Student: The target is a DUF6924 domain-containing protein from Nocardioides, possibly just one domain of it. The binder is a 71-residue minibinder.

Target sequence: MDLDRIARHFSDGAMPLIRTDFSSDEGWQRLVGEVTKDSDGGDGEWYTPNLQPLSDRDFEGTTAETLATAWPRDSHGYVVLADSRSLQEAMAGGEVTVVFVDLCAEDEDAELGELYGNSFRCVAGEVASVEANLSIANVDFSEFAGSADHDGVLRGF

Starting binder: KKYKTVKLEGVTAEEAKRIVSILKSPGSRIRPIRIPKGINLYVQMPEDEMAERLEKDDSPIAKRMLAALRQ

Where do they meet?

Tutor: The target offers a helical stretch from Ala128 to Ile136, the loop residues Ala137 and Asn138, and another loop around Asp43 to Asn50. Every structure and binding outcome we discuss is computed, not measured. Swaps are always in the binder, and the partners we name for them are the target's.

Student: The first variant takes alanine 13 to glutamate, asparagine 40 to valine and tyrosine 42 to glutamate. Ala13, in the first helix, grazes Ile136; the others, in the third strand, hydrogen-bond to Glu45. How would the interaction change?

Tutor: It is predicted to strengthen, so this becomes the current lead. The binder's Arg31 gains a hydrogen bond to Tyr47, but its Arg34 loses one to Ser135. The Glu45 bonds vanish too, and Glu13 sits near the like-charged Glu131, so the contacts don't explain the gain.

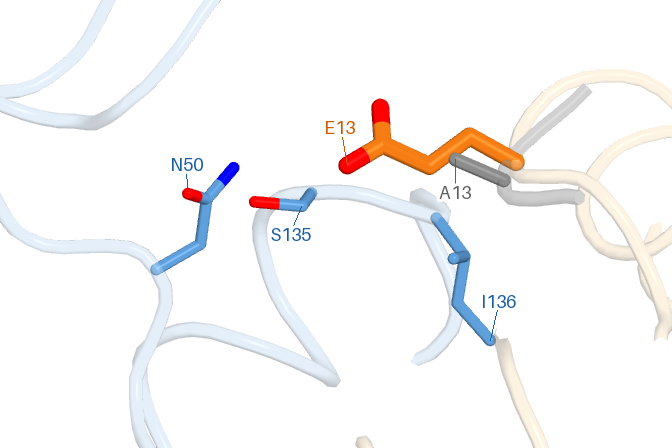
Alanine 13 to glutamate near Ser135 and Ile136, with the old side chain gray, the new one orange and target residues blue. Dashes in these pictures mark polar contacts in a single prediction; a bond that most other predictions lack is treated as absent in the text.

Student: Next come lysine 17 to asparagine, isoleucine 33 to lysine and arginine 34 to tryptophan. Lys17 rests on Ile136; in the second strand, Ile33 meets Tyr47, while Arg34 touches Asn50 and pairs with Glu131. Is affinity enhanced?

Tutor: No, predicted affinity is greatly diminished, and no reliable pose emerges. Losing a salt bridge while putting a charge against an aromatic ring may be responsible.

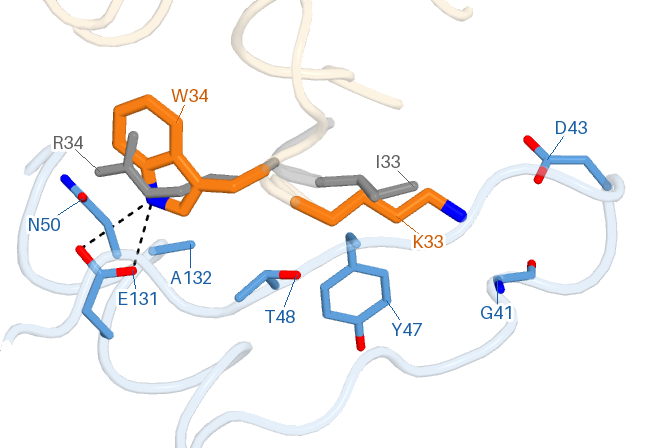
Arginine 34 to tryptophan and isoleucine 33 to lysine, with Tyr47, Asn50 and Glu131.

Student: Do isoleucine 33 to leucine and isoleucine 35 to glycine sacrifice binding strength? Ile33 lies against Tyr47, and Ile35 skims Glu45 and Trp46.

Tutor: No, predicted strength improves, making this the current lead. Leu33 keeps Tyr47 and reaches Ala128 and Ser129, while Gly35 makes only faint contact. The binder's Val40 now meets Tyr47 and its Arg34 regains Ser135, though its Arg31 bond goes. Leucine's branching may fit better, or glycine may let the strand settle.

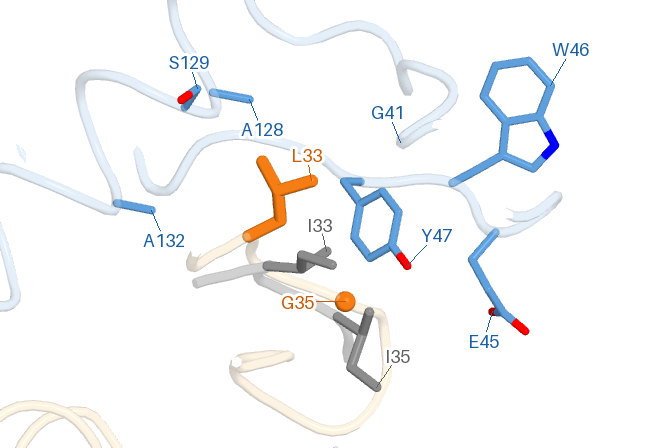
Isoleucine 33 to leucine and isoleucine 35 to glycine, with Trp46, Tyr47, Ala128 and Ser129.

Student: Do arginine 34 to tyrosine and glycine 35 to serine weaken or strengthen the grip? Arg34 bonds to Thr48 backbone to backbone, and also holds Asn50, Glu131 and Ser135. Gly35 brushes Trp46 and Tyr47.

Tutor: They weaken the modelled grip greatly. Tyr34 still packs and bonds to Ser135, but the salt bridge and backbone bond disappear, and the binder's Leu33 leaves Ala128 and Ser129. Ser35 holds nothing. A neutral ring probably can't replace arginine beside an acid.

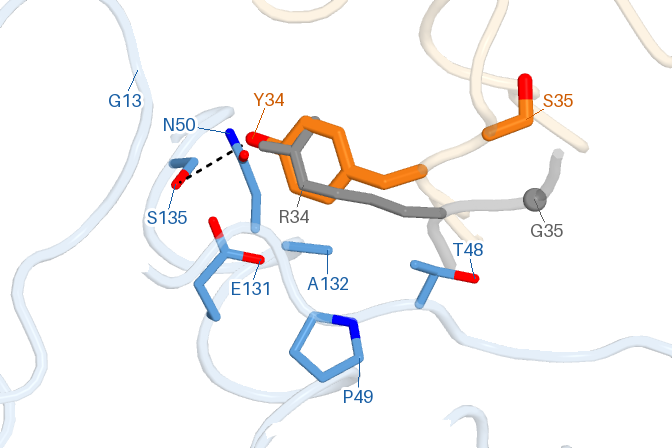
Arginine 34 to tyrosine and glycine 35 to serine, with Thr48, Asn50, Glu131 and Ser135.

Student: How would valine 20 to glutamate and isoleucine 30 to proline change things? Val20, in the first helix, covers Ile136 and Asn138. Ile30 leans on Asn138 and bonds to it through its backbone.

Tutor: They are expected to weaken binding sharply, leaving no dependable pose. Proline has no backbone hydrogen to donate, and glutamate brings charge to a greasy contact; either could be the cause.

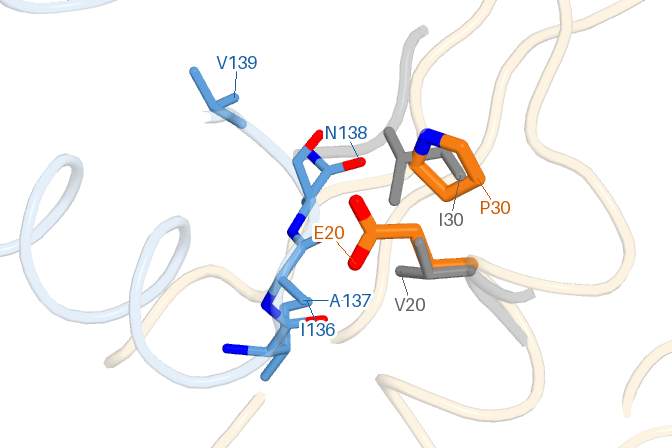
Valine 20 to glutamate and isoleucine 30 to proline, laid onto the current lead's pose near Ile136 and Asn138.

Student: Lys17 and Val20 both touch Ile136. Does the variant with lysine 17 to serine and valine 20 to asparagine show enhanced affinity?

Tutor: No, computed affinity is much diminished. Asn20 bonds to the backbone of Ala137 and the binder's Lys24 adds a bond to Asn138, but Asn20 leaves Ile136 and Ser17 scarcely reaches it. The new bonds apparently can't repay the lost nonpolar cover.

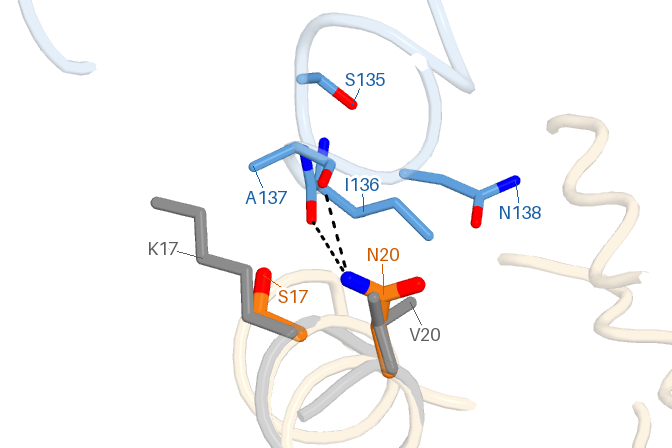
Valine 20 to asparagine and lysine 17 to serine, with Ile136, Ala137 and Asn138.

Student: Do glutamate 13 to aspartate, alanine 16 to tyrosine and leucine 41 to valine sacrifice strength? Ala16 sits against Ile136, which the other two only graze.

Tutor: Yes, predicted strength falls steeply, with no trustworthy pose. Tyrosine may be too large for alanine's space, though it isn't tested alone.

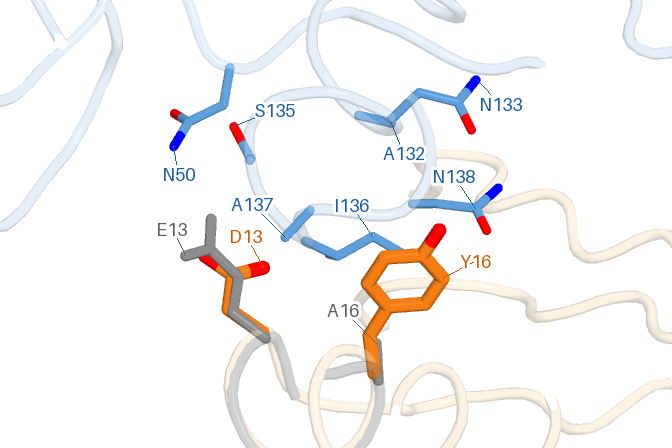
Alanine 16 to tyrosine and glutamate 13 to aspartate, laid onto the current lead's pose near Ser135 and Ile136.

Student: What do lysine 1 to serine and leucine 41 to isoleucine do to the grip? Lys1 has no steady partner, and Leu41 lightly touches Ile136.

Tutor: They strengthen it in the prediction, and this becomes the current lead. The contacts are essentially unchanged and offer no explanation. Isoleucine favors strands, so it might steady the binder's fold.

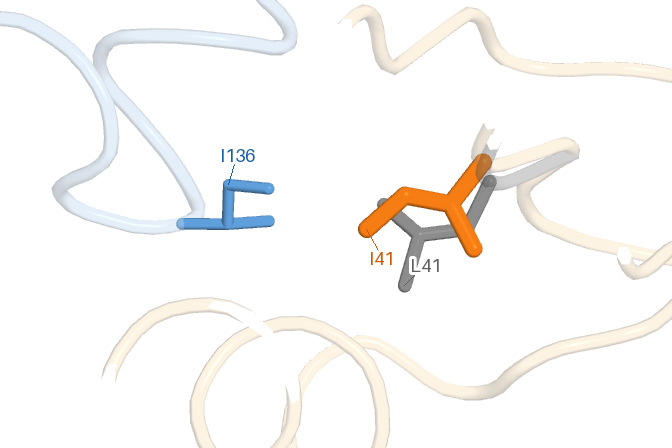
Leucine 41 to isoleucine beside Ile136.

Student: How would lysine 7 to histidine and glycine 35 to tyrosine change the interaction? Lys7, in the first strand, forms a salt bridge with Asp43; Gly35 skims Trp46 and Tyr47.

Tutor: They likely wouldn't change predicted binding, so the current lead stays. Tyr35 spreads over Glu45, Trp46 and Tyr47, but the salt bridge goes, the binder's Leu33 loses Ala128 and its Val40 loses Tyr47. Gains and losses may cancel.

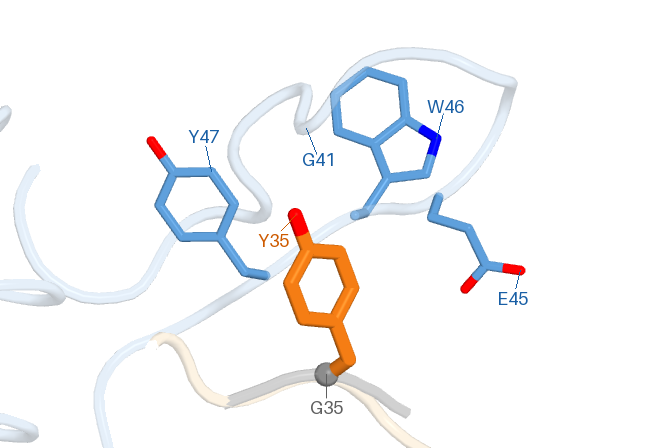
Glycine 35 to tyrosine, with Glu45, Trp46 and Tyr47.

Student: Now glutamate 13 to methionine, proline 32 to isoleucine and leucine 33 to methionine. Glu13 brushes Ser135 and Ile136, Pro32 nestles against Ala132, Asn133 and Ile136, and Leu33 spans Tyr47, Ala128 and Ser129. Is affinity enhanced?

Tutor: No, it is predicted to be far lower, and the binder's placement becomes uncertain. All the new residues are nonpolar, which suggests that shape matters too, perhaps especially proline's compact ring.

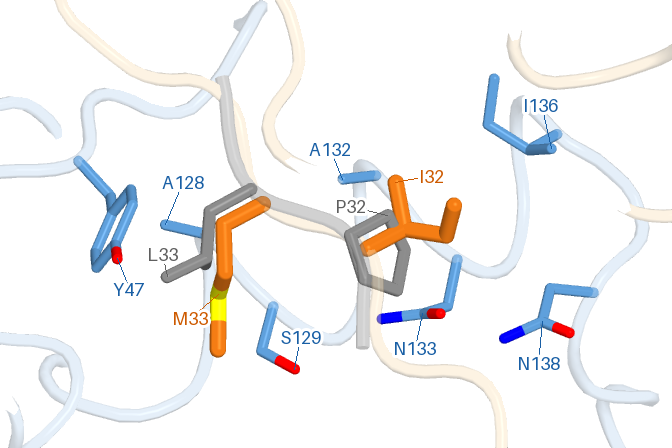
Proline 32 to isoleucine and leucine 33 to methionine, with Tyr47, Ala132, Asn133 and Ile136.

Student: Do valine 20 to isoleucine and lysine 24 to glutamate sacrifice strength? Val20 meets Ile136 and Asn138, and Lys24 reaches from a loop to bond with Asn138's backbone.

Tutor: Yes, much of the computed strength is sacrificed, and no convincing pose remains. Glutamate can't donate lysine's hydrogen bond, and isoleucine may crowd the site.

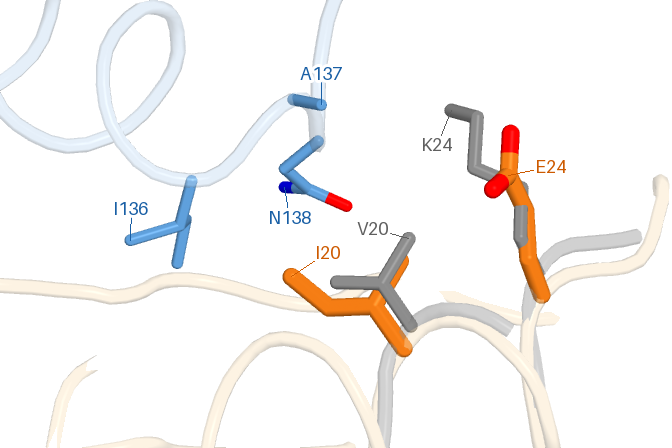
Valine 20 to isoleucine and lysine 24 to glutamate, with Ile136 and Asn138.

Student: And valine 20 to isoleucine with lysine 17 to histidine, both at the Ile136 contact: weaker grip or stronger?

Tutor: Much weaker, as modelled. Ile20 keeps valine's partners, and His17 even adds a bond to Ile136's backbone, so the contacts don't account for it. Both variants carrying Ile20 fare badly, hinting at tight space without proving it.

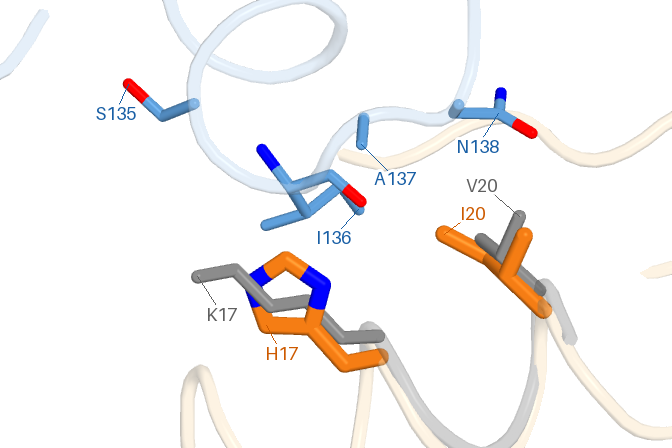
Valine 20 to isoleucine and lysine 17 to histidine, with Ile136 and Asn138.

Student: How would alanine 16 to leucine, isoleucine 30 to proline and leucine 33 to phenylalanine change binding? The old residues touch, respectively, Ile136, Asn138 and the patch of Tyr47, Ala128 and Ser129.

Tutor: They would weaken it greatly, by prediction, with no credible pose. Proline again may disrupt the backbone bond, and both larger side chains could crowd snug contacts.

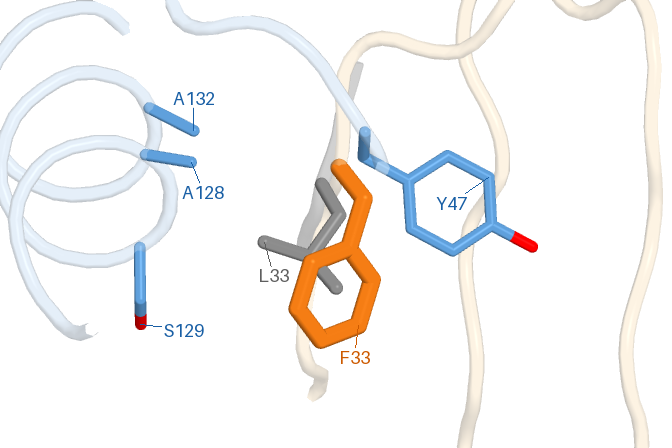
Leucine 33 to phenylalanine, with Tyr47, Ala128 and Ser129.

Student: Is affinity enhanced by glutamate 13 to aspartate, valine 20 to glutamate and glycine 35 to alanine? Glu13 and Gly35 touch the target only lightly, while Val20 covers Ile136 and Asn138.

Tutor: No, expected affinity drops sharply, and the pose is unreliable. Charge beside Ile136 is again a suspect, though Asp13 also appears in another poor variant.

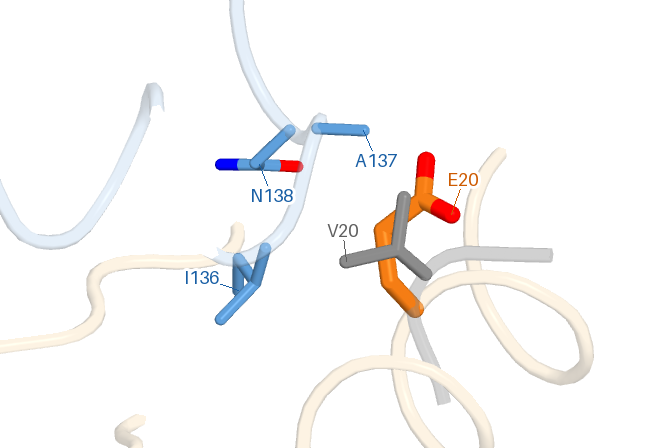
Valine 20 to glutamate, with Ile136 and Asn138.

Student: Do glutamate 13 to alanine, valine 40 to asparagine and glutamate 42 to tyrosine sacrifice strength? Glu13 grazes the target's helix, Val40 rests on Tyr47, and Glu42 has no steady partner.

Tutor: Yes, predicted strength suffers heavily. Asn40 bonds to Tyr47 and Tyr42 to Asp43, but the binder's Glu9 nears the like-charged Glu45 and its Leu33 loses Ala128. This reverses the first variant, supporting those swaps as a group.

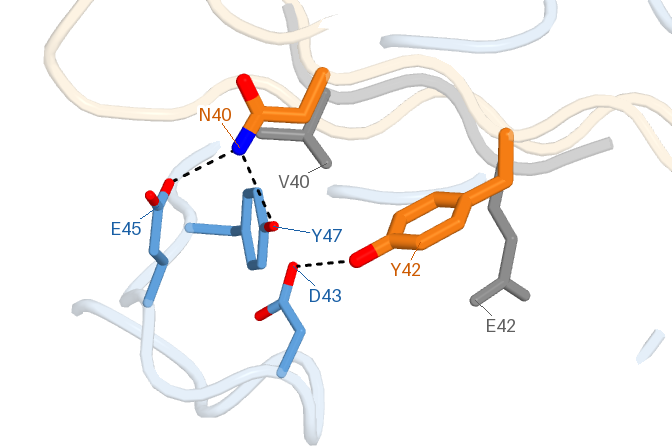
Valine 40 to asparagine and glutamate 42 to tyrosine, with Asp43, Glu45 and Tyr47.

Student: What about the grip with lysine 17 to aspartate and isoleucine 30 to aspartate? The old residues lie against Ile136 and Asn138, respectively.

Tutor: The computed grip weakens greatly, without a well-defined pose. Short acids probably pack poorly here, and may be repelled by this acid-rich target.

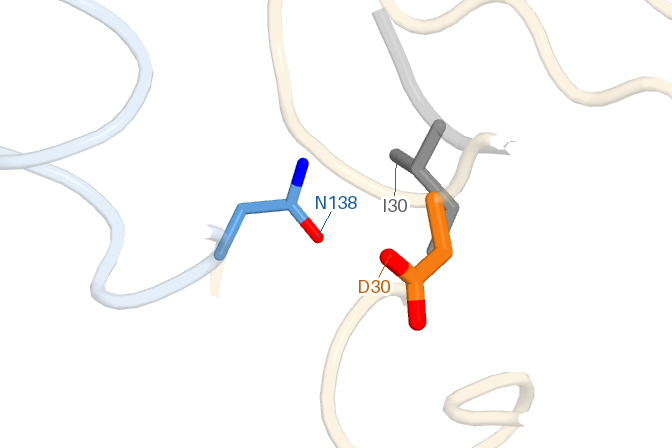
Isoleucine 30 to aspartate, laid onto the current lead's pose beside Asn138.

Student: How would glutamate 13 to leucine and isoleucine 41 to leucine change the interaction? Both old residues skim Ile136, and Glu13 also Ser135.

Tutor: They are predicted to weaken it greatly. Leu13 settles on Ser135 and Leu41 still grazes Ile136, but the binder's Leu33 loses Ser129 and its Glu9 approaches the like-charged Asp43. The binder may sit slightly differently.

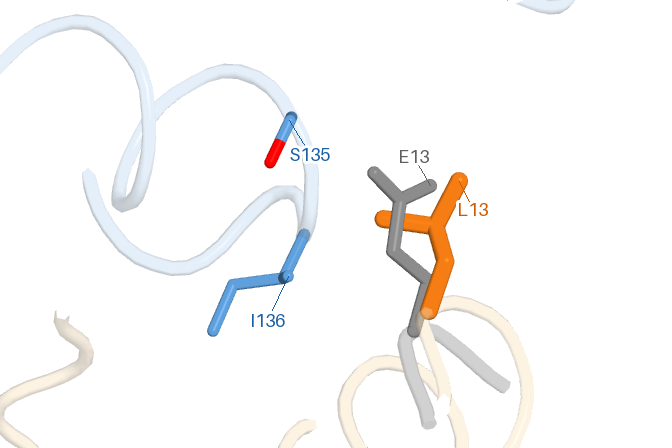
Glutamate 13 to leucine, with Ser135 and Ile136.

Student: Do glutamate 13 to arginine and valine 40 to leucine enhance affinity? Glu13 brushes Ser135 and Ile136, and Val40 meets Tyr47.

Tutor: No, modelled affinity is far lower. Arg13 pairs with Asp12 and touches Ser135, and Leu40 keeps Tyr47. But the binder's Lys7 loses Asp43 and its Leu33 loses Ala128 and Ser129, so the new bridge may come at the expense of overall fit.

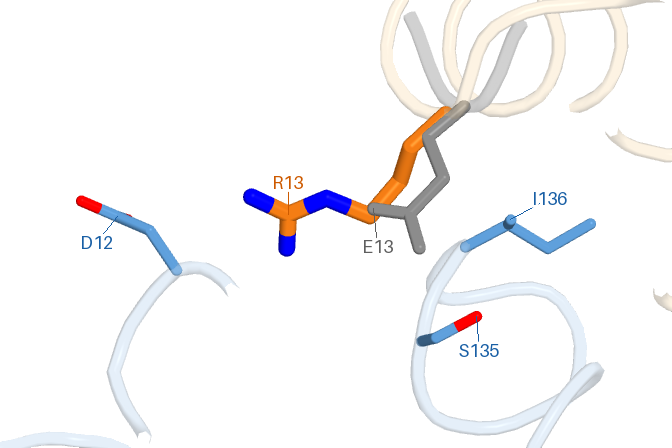
Glutamate 13 to arginine, with Asp12, Ser135 and Ile136.

Student: Which design comes out best?

Tutor: The current lead, carrying Ser1, Glu13, Leu33, Gly35, Val40, Ile41 and Glu42. It has a confident interface and is predicted to bind far better than the starting binder.

Final binder: SKYKTVKLEGVTEEEAKRIVSILKSPGSRIRPLRGPKGIVIEVQMPEDEMAERLEKDDSPIAKRMLAALRQ

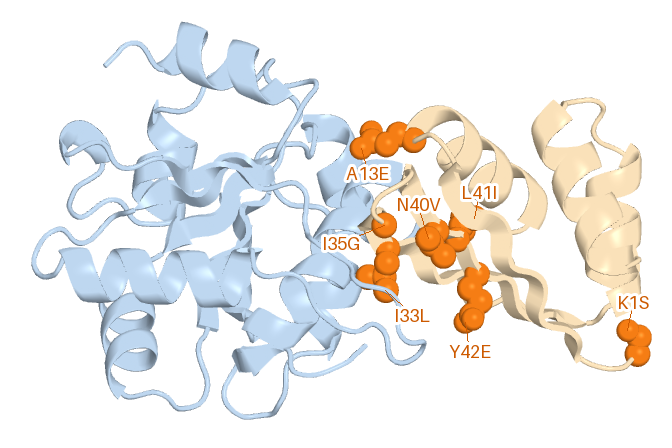
The whole final complex, with the target pale blue, the binder pale orange and side chains that differ from the start as orange spheres.

Student: So what does this target want?

Tutor: The predictions favor close nonpolar cover of its Ile136, from the binder's small Ala16, Val20 and Pro32 and the long stem of Lys17. The binder's Ile30 and Lys24 hold Asn138 with packing and hydrogen bonds involving backbone. Its Leu33 fits among Tyr47, Ala128 and Ser129, with Val40 also on Tyr47, and its Arg34 pairs with Glu131 while bonding to Thr48 and Ser135.

They also favor keeping the binder's Glu13, for unclear reasons, while position 35 appears more tolerant. They disfavor acids at binder positions 17, 20, 24 and 30, proline at 30, aromatics at 34 and extra bulk at 16 or 20. Since swaps always come in groups, each preference is an inference, but added polar bonds repeatedly fail to make up for lost packing.